Scientist: The starting design is a 74-residue minibinder against an ABM domain-containing protein from Gammaproteobacteria.

Target: MTTTVIELVTYNLKAGISAEQLKAVHPQVNDFLMAQDGFMYRSLSNDKSGLLYDIVYWRDMASAKKASEAFMASTAGQALCQLTDMDSVTMRHMPVSTEAMICSSSSESSEPALI

Starting design: SDEEADRILEKAVKKDNRFYFGGYMQELMTSPNGEEILERQRERALRIAERTGSETAESIYNISKNMLEVVRAR

Here is the predicted structure of the unmutated complex.
Amino acid sequence: MTTTVIELVTYNLKAGISAEQLKAVHPQVNDFLMAQDGFMYRSLSNDKSGLLYDIVYWRDMASAKKASEAFMASTAGQALCQLTDMDSVTMRHMPVSTEAMICSSSSESSEPALI
Amino acid sequence: SDEEADRILEKAVKKDNRFYFGGYMQELMTSPNGEEILERQRERALRIAERTGSETAESIYNISKNMLEVVRAR
Repeated sequence: MTTTVIELVTYNLKAGISAEQLKAVHPQVNDFLMAQDGFMYRSLSNDKSGLLYDIVYWRDMASAKKASEAFMASTAGQALCQLTDMDSVTMRHMPVSTEAMICSSSSESSEPALI
Repeated sequence: SDEEADRILEKAVKKDNRFYFGGYMQELMTSPNGEEILERQRERALRIAERTGSETAESIYNISKNMLEVVRAR
């Protein structure tokens, strides 16, 4: 029996790193994570201060742990970490108590997230 | 250096932040003497994990092991 786990990672970019530099690494980081056993979903967002919120759903805690340990050694991990103020990184895992989702991406419509 | 690596590892365990060591470890993957330092830090992290039960030390051990596998496959 497994319980879905949210991995919440927050971090700042290093001084002088542009949004375009960060955008350039998204595909390889997403590709790495999508290849990991137990991966379910990822979103990366930011608040008004520019703090990044990297949120990943895993099928269980063991999957999350194994993936994070492999990530640090991977080319994708190196690319992201080179842009990141590593002192600023926080990570926590939260077992999911309940989920509700309307699967908007499974329909014919595709909309910008910005409203 | 080994002395710098030891200090950073201890801080990462004390801070409960495996990523505090992460950038330094990634630099070691491409350093001429980095493989030897990674190997020693992997063993040191293992001893800390066995002695204290620290999950952070266990993760640093596994990260170091993964990094060594990558370096040695080159």

How does it sit?

Colleague: All the structures and binding effects here are computed, not measured, and may be mistaken. On binder helix 2, R18, F19 and Y20 cover target M72, D87, V89 and M91, while Q26 lies against target Q78 and C81 and hydrogen-bonds to the backbone of M72. Binder N17, in the preceding loop, bonds to the backbone of target V89. On helix 4, S59, N62 and N66 hydrogen-bond to target E69, and I63 and M67 lean on target M72.

Scientist: What does the substitution F19V do?

Colleague: It is predicted to improve binding and becomes the running best. Valine keeps the phenylalanine's contacts with target M72 and M91 but gives up V89. Meanwhile binder Y24 gains contact with target M86 and a hydrogen bond to D87, and binder S59 settles against target E69. A smaller hydrophobic side chain may let the surrounding surfaces meet more closely.

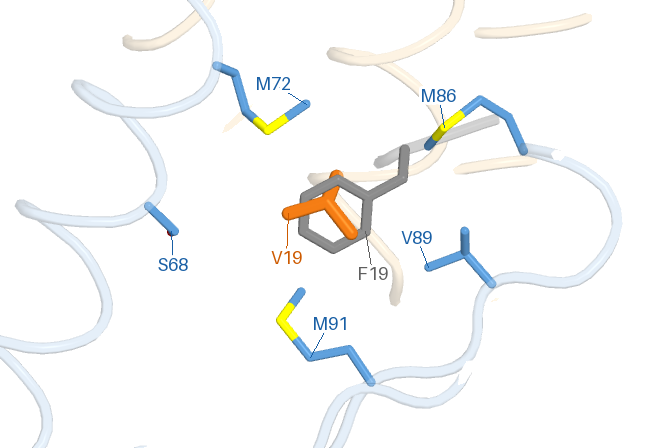
F19V, with the old side chain gray, the new one orange, and target S68, M72, M86, V89 and M91 blue. Only one of the repeated predictions is pictured each time, with dashes for its possible hydrogen bonds; only those that persist from model to model count as bonds in the text.

Scientist: And E27P, further along helix 2?

Colleague: This mutant ranks higher, so P27 is carried forward with V19. Neither glutamate nor proline makes lasting contact with the target, so the contacts don't explain the gain. Proline restricts the backbone, and might favor a useful local shape.

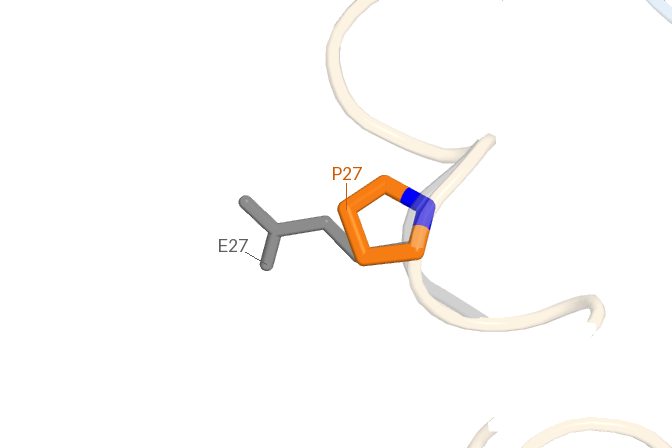
E27P, with no target residue near enough to draw.

Scientist: What about R18E together with S64A?

Colleague: The modelled interaction gets stronger, and both join the running best. Going into this mutant, binder R18 forms a salt bridge with target E7, hydrogen-bonds to S68 and touches K65 and M91. Glutamate keeps only M91, and the salt bridge from binder E58 to target K65 also goes. Binder position 64, on helix 4, has no steady target contact either way. These losses don't account for an improvement, and neither substitution can be credited alone.

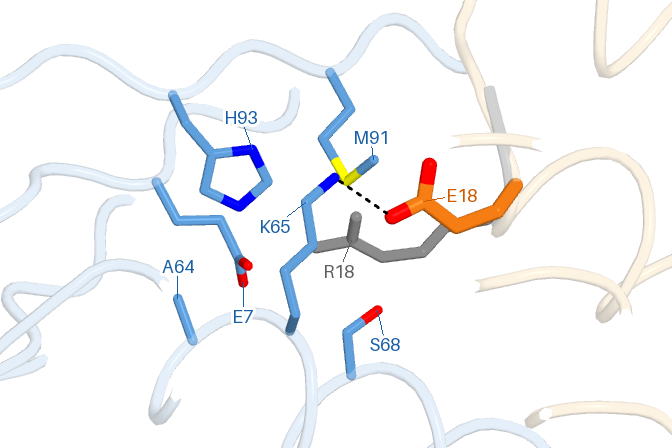
R18E beside target E7, K65, S68, M91 and H93.

Scientist: How do V19W and Q26M fare together?

Colleague: They are predicted to impair binding severely and are not kept. Tryptophan retains target M72 and M91, adds V9, F71 and V89, and hydrogen-bonds to S68. Methionine lies along target M72, G77, Q78 and C81, but lacks glutamine's amide for bonding to the M72 backbone. Binder E18, Y20 and M67 lose their respective contacts with target M91, M86 and M72, so the new contacts seem to come at their neighbors' expense.

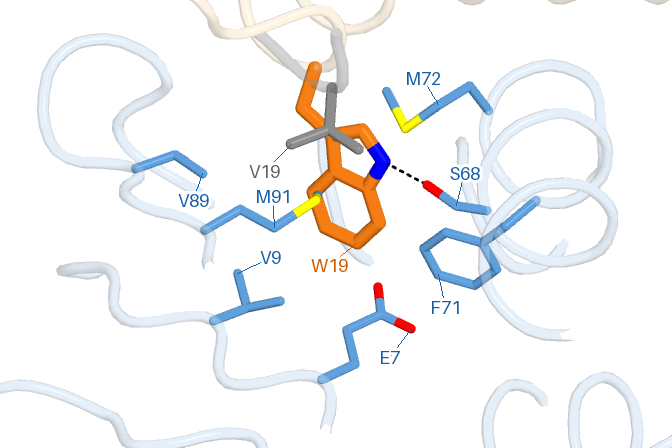
V19W among target V9, S68, F71, M72, V89 and M91.

Scientist: Suppose V19W comes with S31A instead.

Colleague: That mutant also ranks far below the running best. Binder position 31 is in a loop and engages the target with neither side chain. The tryptophan makes the same contacts as before, and again binder E18 parts from target M91 and binder Y20 from target M86.

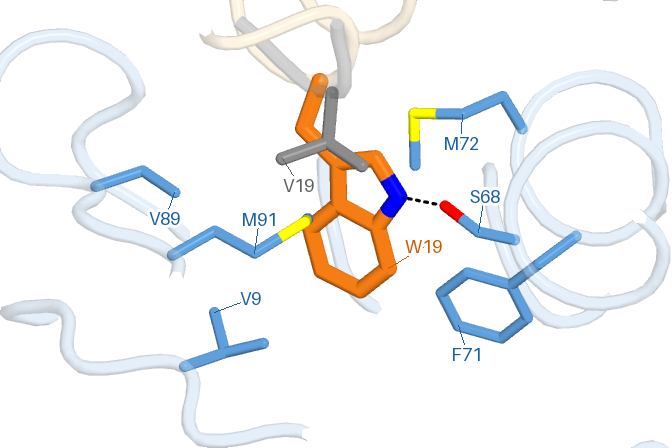
V19W in the S31A mutant, with target V9, S68, F71, M72 and M91.

Scientist: And V19W by itself?

Colleague: It is a much poorer predicted binder, so tryptophan needs no partner to do the damage. It reaches beyond valine's contacts to target V9, F71 and S68, yet binder E18 and Y20 still lose their hold on target M91 and M86. Since valine also outranks phenylalanine, I infer that a bulky ring here keeps helix 2 from seating well.

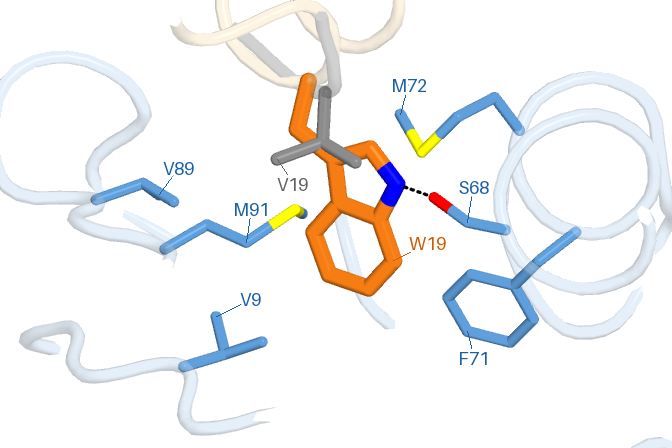
V19W alone, near target V9, S68, F71, M72 and M91.

Scientist: What happens with Q26M plus N66Y?

Colleague: The modelled interaction gets much weaker. Binder Q26 and N66 hydrogen-bond to the target backbone at M72 and E69, respectively, and both bonds disappear. Methionine instead rests against target M72, G77, Q78 and C81, and tyrosine against E69 and A70. Covering polar backbone groups without offering a bonding partner could be costly, though the two effects can't be separated.

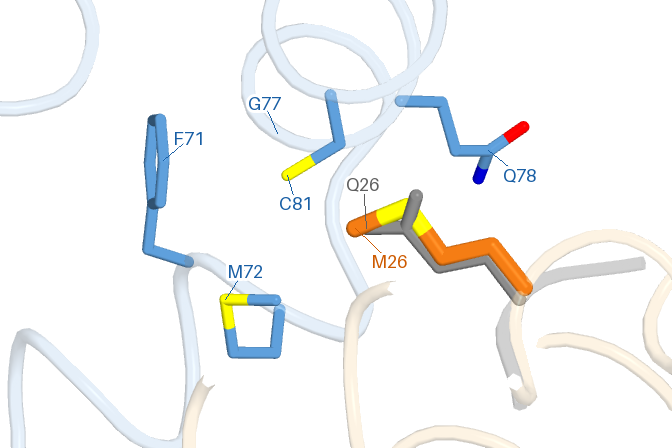
Q26M beside target F71, M72, G77, Q78 and C81.

Scientist: How about G23A on helix 2?

Colleague: It is predicted to be deleterious. Glycine only grazes target M72, C81 and M86. Alanine's methyl group meets C81 and M86 more fully, but binder Y20 loses M86. Alanine usually suits a helix better than glycine does, so the result suggests that this helix passes too close to the target to spare the room.

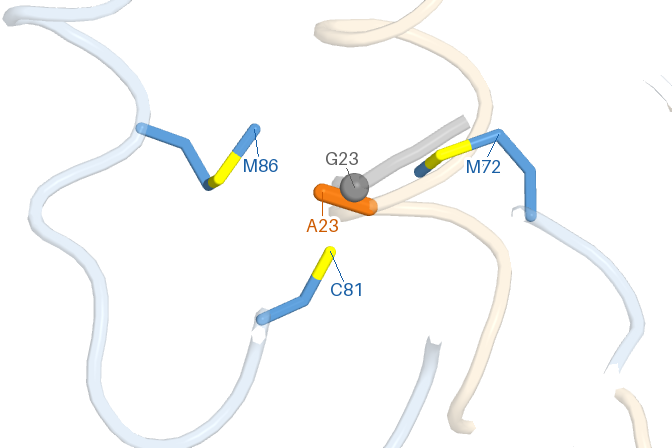
G23A facing target M72, C81 and M86.

Scientist: And next door, G22F?

Colleague: That ranks far lower. Where glycine just brushes target M72, the ring presses against M72, C81 and M86. Binder Y20 and Y24 both lose target M86, and Q26 loses its backbone hydrogen bond, although V19 gains target V89. The ring matches the hydrophobic patch chemically, but appears to displace side chains already using it.

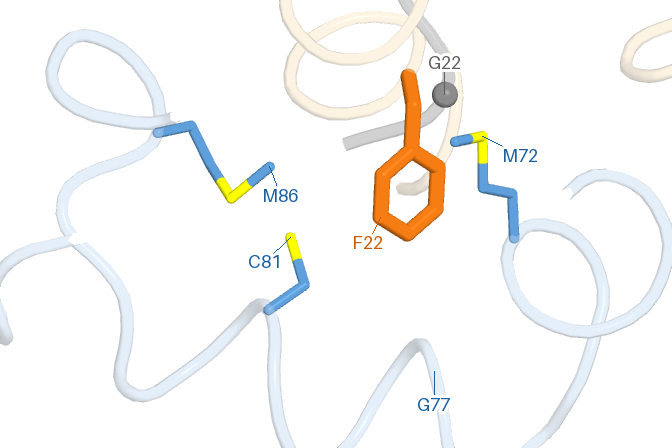
G22F with target M72, G77, C81 and M86.

Scientist: What does pairing E18P with V19W give?

Colleague: A far poorer predicted binder. Proline drops glutamate's contact with target M91. Tryptophan adds target V9 and F71 and hydrogen-bonds to both the side chain and backbone of S68, while binder E58 regains its salt bridge with target K65. Binder Y20 again loses target M86. Tryptophan is so unfavorable alone that proline's share is unclear.

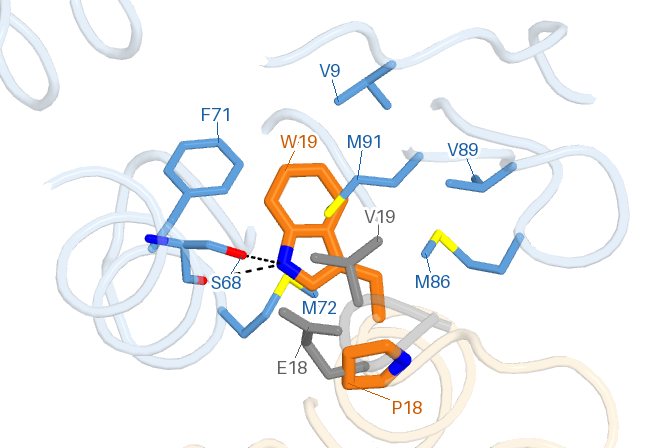
V19W and E18P near target V9, S68, F71, M72, M86 and M91.

Scientist: What about N33D?

Colleague: It is predicted to be neutral, and the running best keeps N33. This binder loop position has no persistent contact with the target as either residue, which may be why the added negative charge matters little.

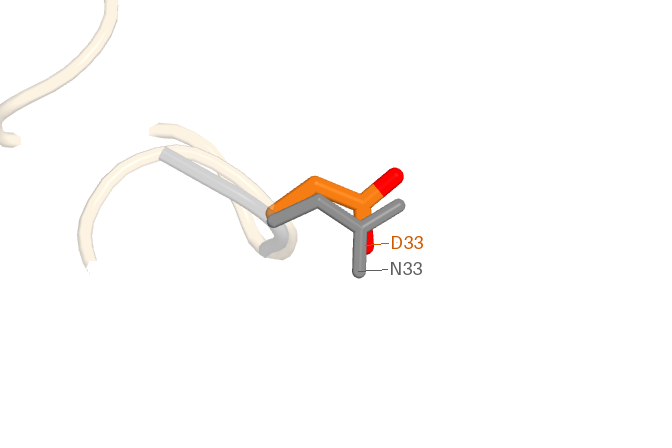
N33D, with no target residue within drawing range.

Scientist: And N62Y, on helix 4?

Colleague: The mutant ranks about the same and is not carried forward. Asparagine both touches target E69 and hydrogen-bonds to it, whereas tyrosine only touches it. That bond looks dispensable, or else the ring's broader surface makes up for it.

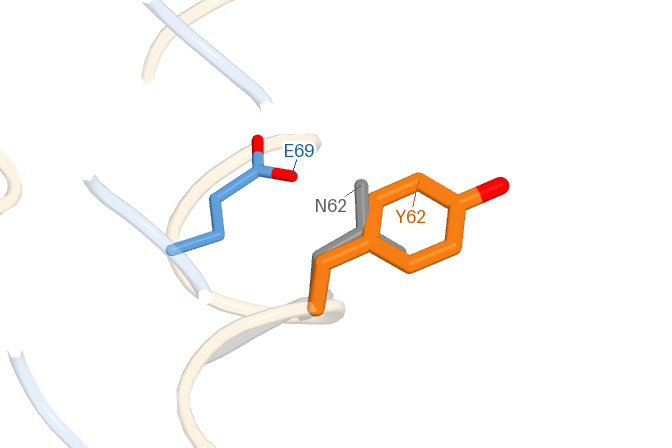
N62Y next to target E69.

Scientist: How does Q26W do?

Colleague: It is predicted to be strongly deleterious. Tryptophan keeps target Q78 and reaches Q82, but gives up C81 and the hydrogen bond to the M72 backbone. Binder M67 also comes away from target M72. The rigid indole probably cannot fit where the slender glutamine does.

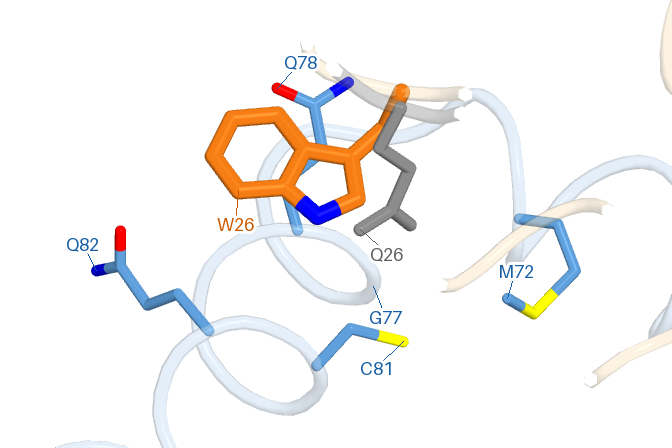
Q26W beside target M72, G77, Q78, C81 and Q82.

Scientist: And Q26Y at the same position?

Colleague: The modelled interaction is again much weaker. Tyrosine hydrogen-bonds to the backbone of target M72 and Q78, and lies against those residues, G77 and C81. However, binder M29 loses target A73, and binder M67 loses target M72. A backbone bond alone is evidently not enough; glutamine may suit the site because it supplies one without crowding its neighbors.

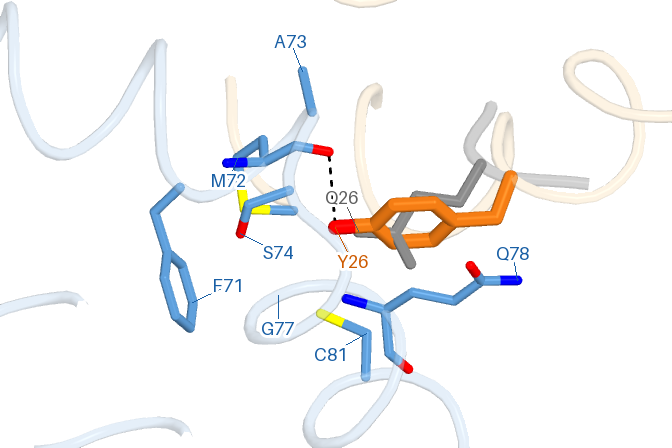
Q26Y among target M72, A73, G77, Q78 and C81.

Scientist: What comes of V19W with Q41N?

Colleague: The pair is predicted to impair binding. Position 41, on binder helix 3, makes no stable target contact before or after. Tryptophan keeps target M72 and M91, adding F71 and a hydrogen bond to S68. Binder Y20 gains target D87, but Y24 loses target M86 and D87, and E18 loses target M91. This again fits the idea that bulk at 19 unsettles helix 2.

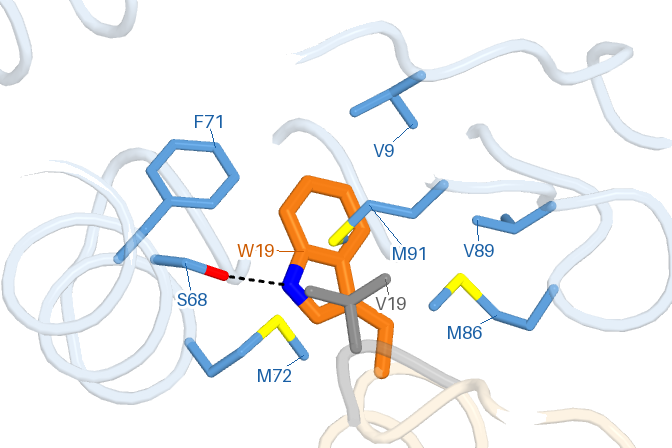
V19W in the Q41N mutant, with target S68, F71, M72, M86 and M91.

Scientist: What about K15R and G22P?

Colleague: That mutant ranks far lower. In the running best, K15 on helix 1 only skims target V89, and G22 only skims target M72. The mutant can't be placed reliably on the target, so there are no new contacts to interpret. Proline might distort the binding face of helix 2, but its effect isn't isolated.

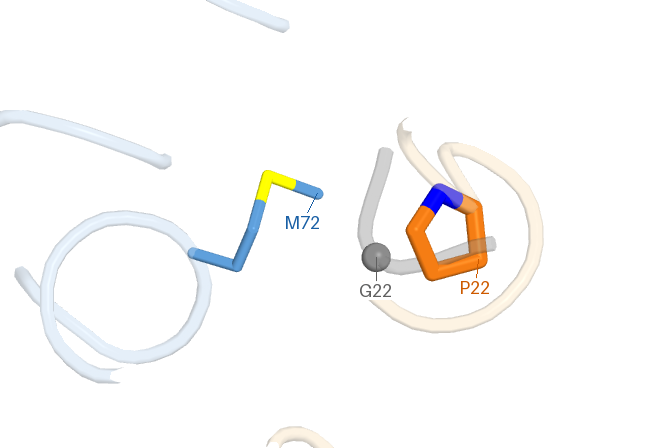
G22P near target M72.

Scientist: And D16P, in the loop before helix 2?

Colleague: It is predicted to impair binding greatly. Aspartate has a glancing contact with target M91, and proline has no consistent one. Binder V19 gains target V89, while binder Y20 loses target M86. Such modest shifts hardly explain so large a drop, though a stiffer loop could change how helix 2 is presented.

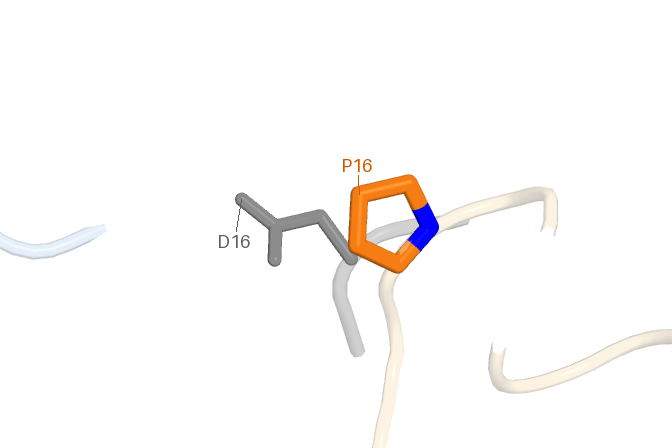
D16P, with no target residue close enough to show.

Scientist: How does helix 4 take S59E with N66P?

Colleague: The result is a much poorer predicted binder. Binder S59 and N66 both hydrogen-bond to target E69 in the running best, but the mutant's position is too uncertain to assign contacts. Glutamate could repel E69, and proline could bend the helix as well as remove a bonding side chain. Either or both might be responsible.

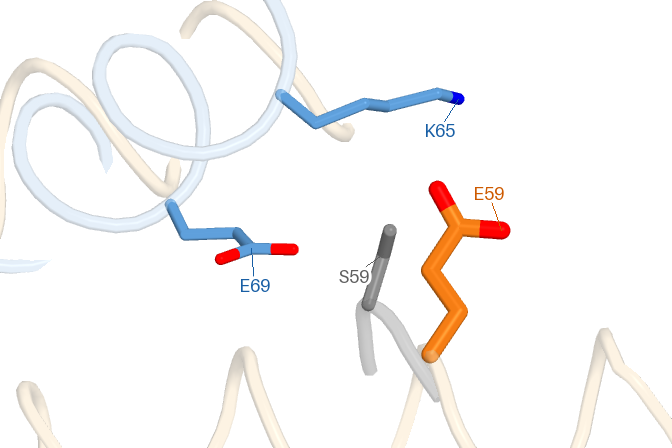
S59E, with the mutant laid onto the earlier design's pose, beside target K65 and E69.

Scientist: What does I63H do?

Colleague: The modelled interaction gets weaker. Histidine keeps isoleucine's contacts with target E69 and M72, and also touches and hydrogen-bonds to S68. Binder Q26 gains some contact with target M72, but S59 and N62 lose their hydrogen bonds to target E69, with S59 leaving it altogether. An aliphatic side chain may fit better beside M72 and keep those neighbors aligned.

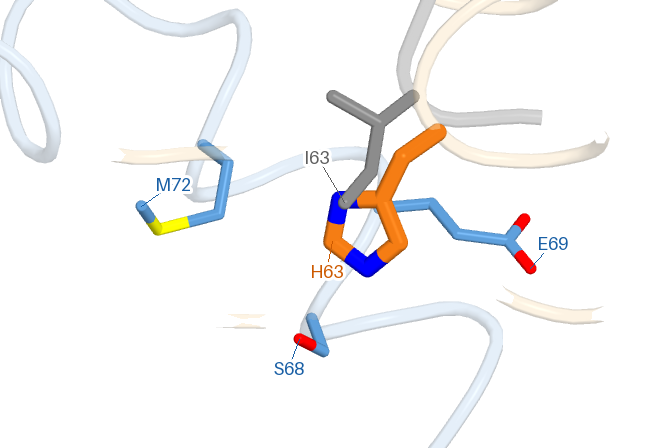
I63H against target S68, E69 and M72.

Scientist: Which design is best overall, then?

Colleague: The one carrying R18E, F19V, E27P and S64A. It ranks far higher than the start, and its interface is predicted with confidence.

Final design: SDEEADRILEKAVKKDNEVYFGGYMQPLMTSPNGEEILERQRERALRIAERTGSETAESIYNIAKNMLEVVRAR

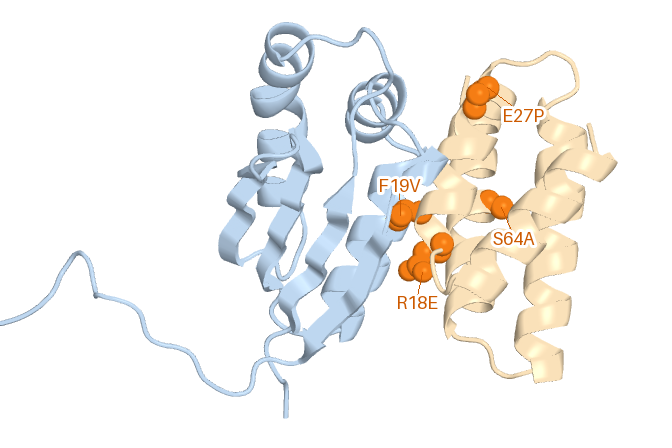
The final complex, with the target pale blue, the binder pale orange, and side chains that differ from the start as orange spheres.

Scientist: So what does this target want from a binder?

Colleague: The predictions favor two helices fitted closely around target M72. On binder helix 2, they prefer a compact hydrophobic residue at 19, with valine against target M72 and M91, and glycines at 22 and 23. Binder Y20 and Y24 cover target M86, and many lower-ranked mutants lose one of those contacts. Position 26 does best with glutamine, slim and able to bond to the target backbone. On helix 4, hydrophobic I63 and M67 meet target M72, while polar S59 and N66 bond to target E69, although neither of those two is changed alone. Position 62 tolerates tyrosine.

They disfavor large aromatic rings at binder positions 19, 22 and 26, alanine at 23 and histidine at 63. Proline depends on its place: it is favored at 27, disfavored at 16, and present in low-ranking pairs at 18, 22 and 66. Above all, they favor side chains small enough to leave their neighbors' contacts intact over larger ones that touch more of the target themselves.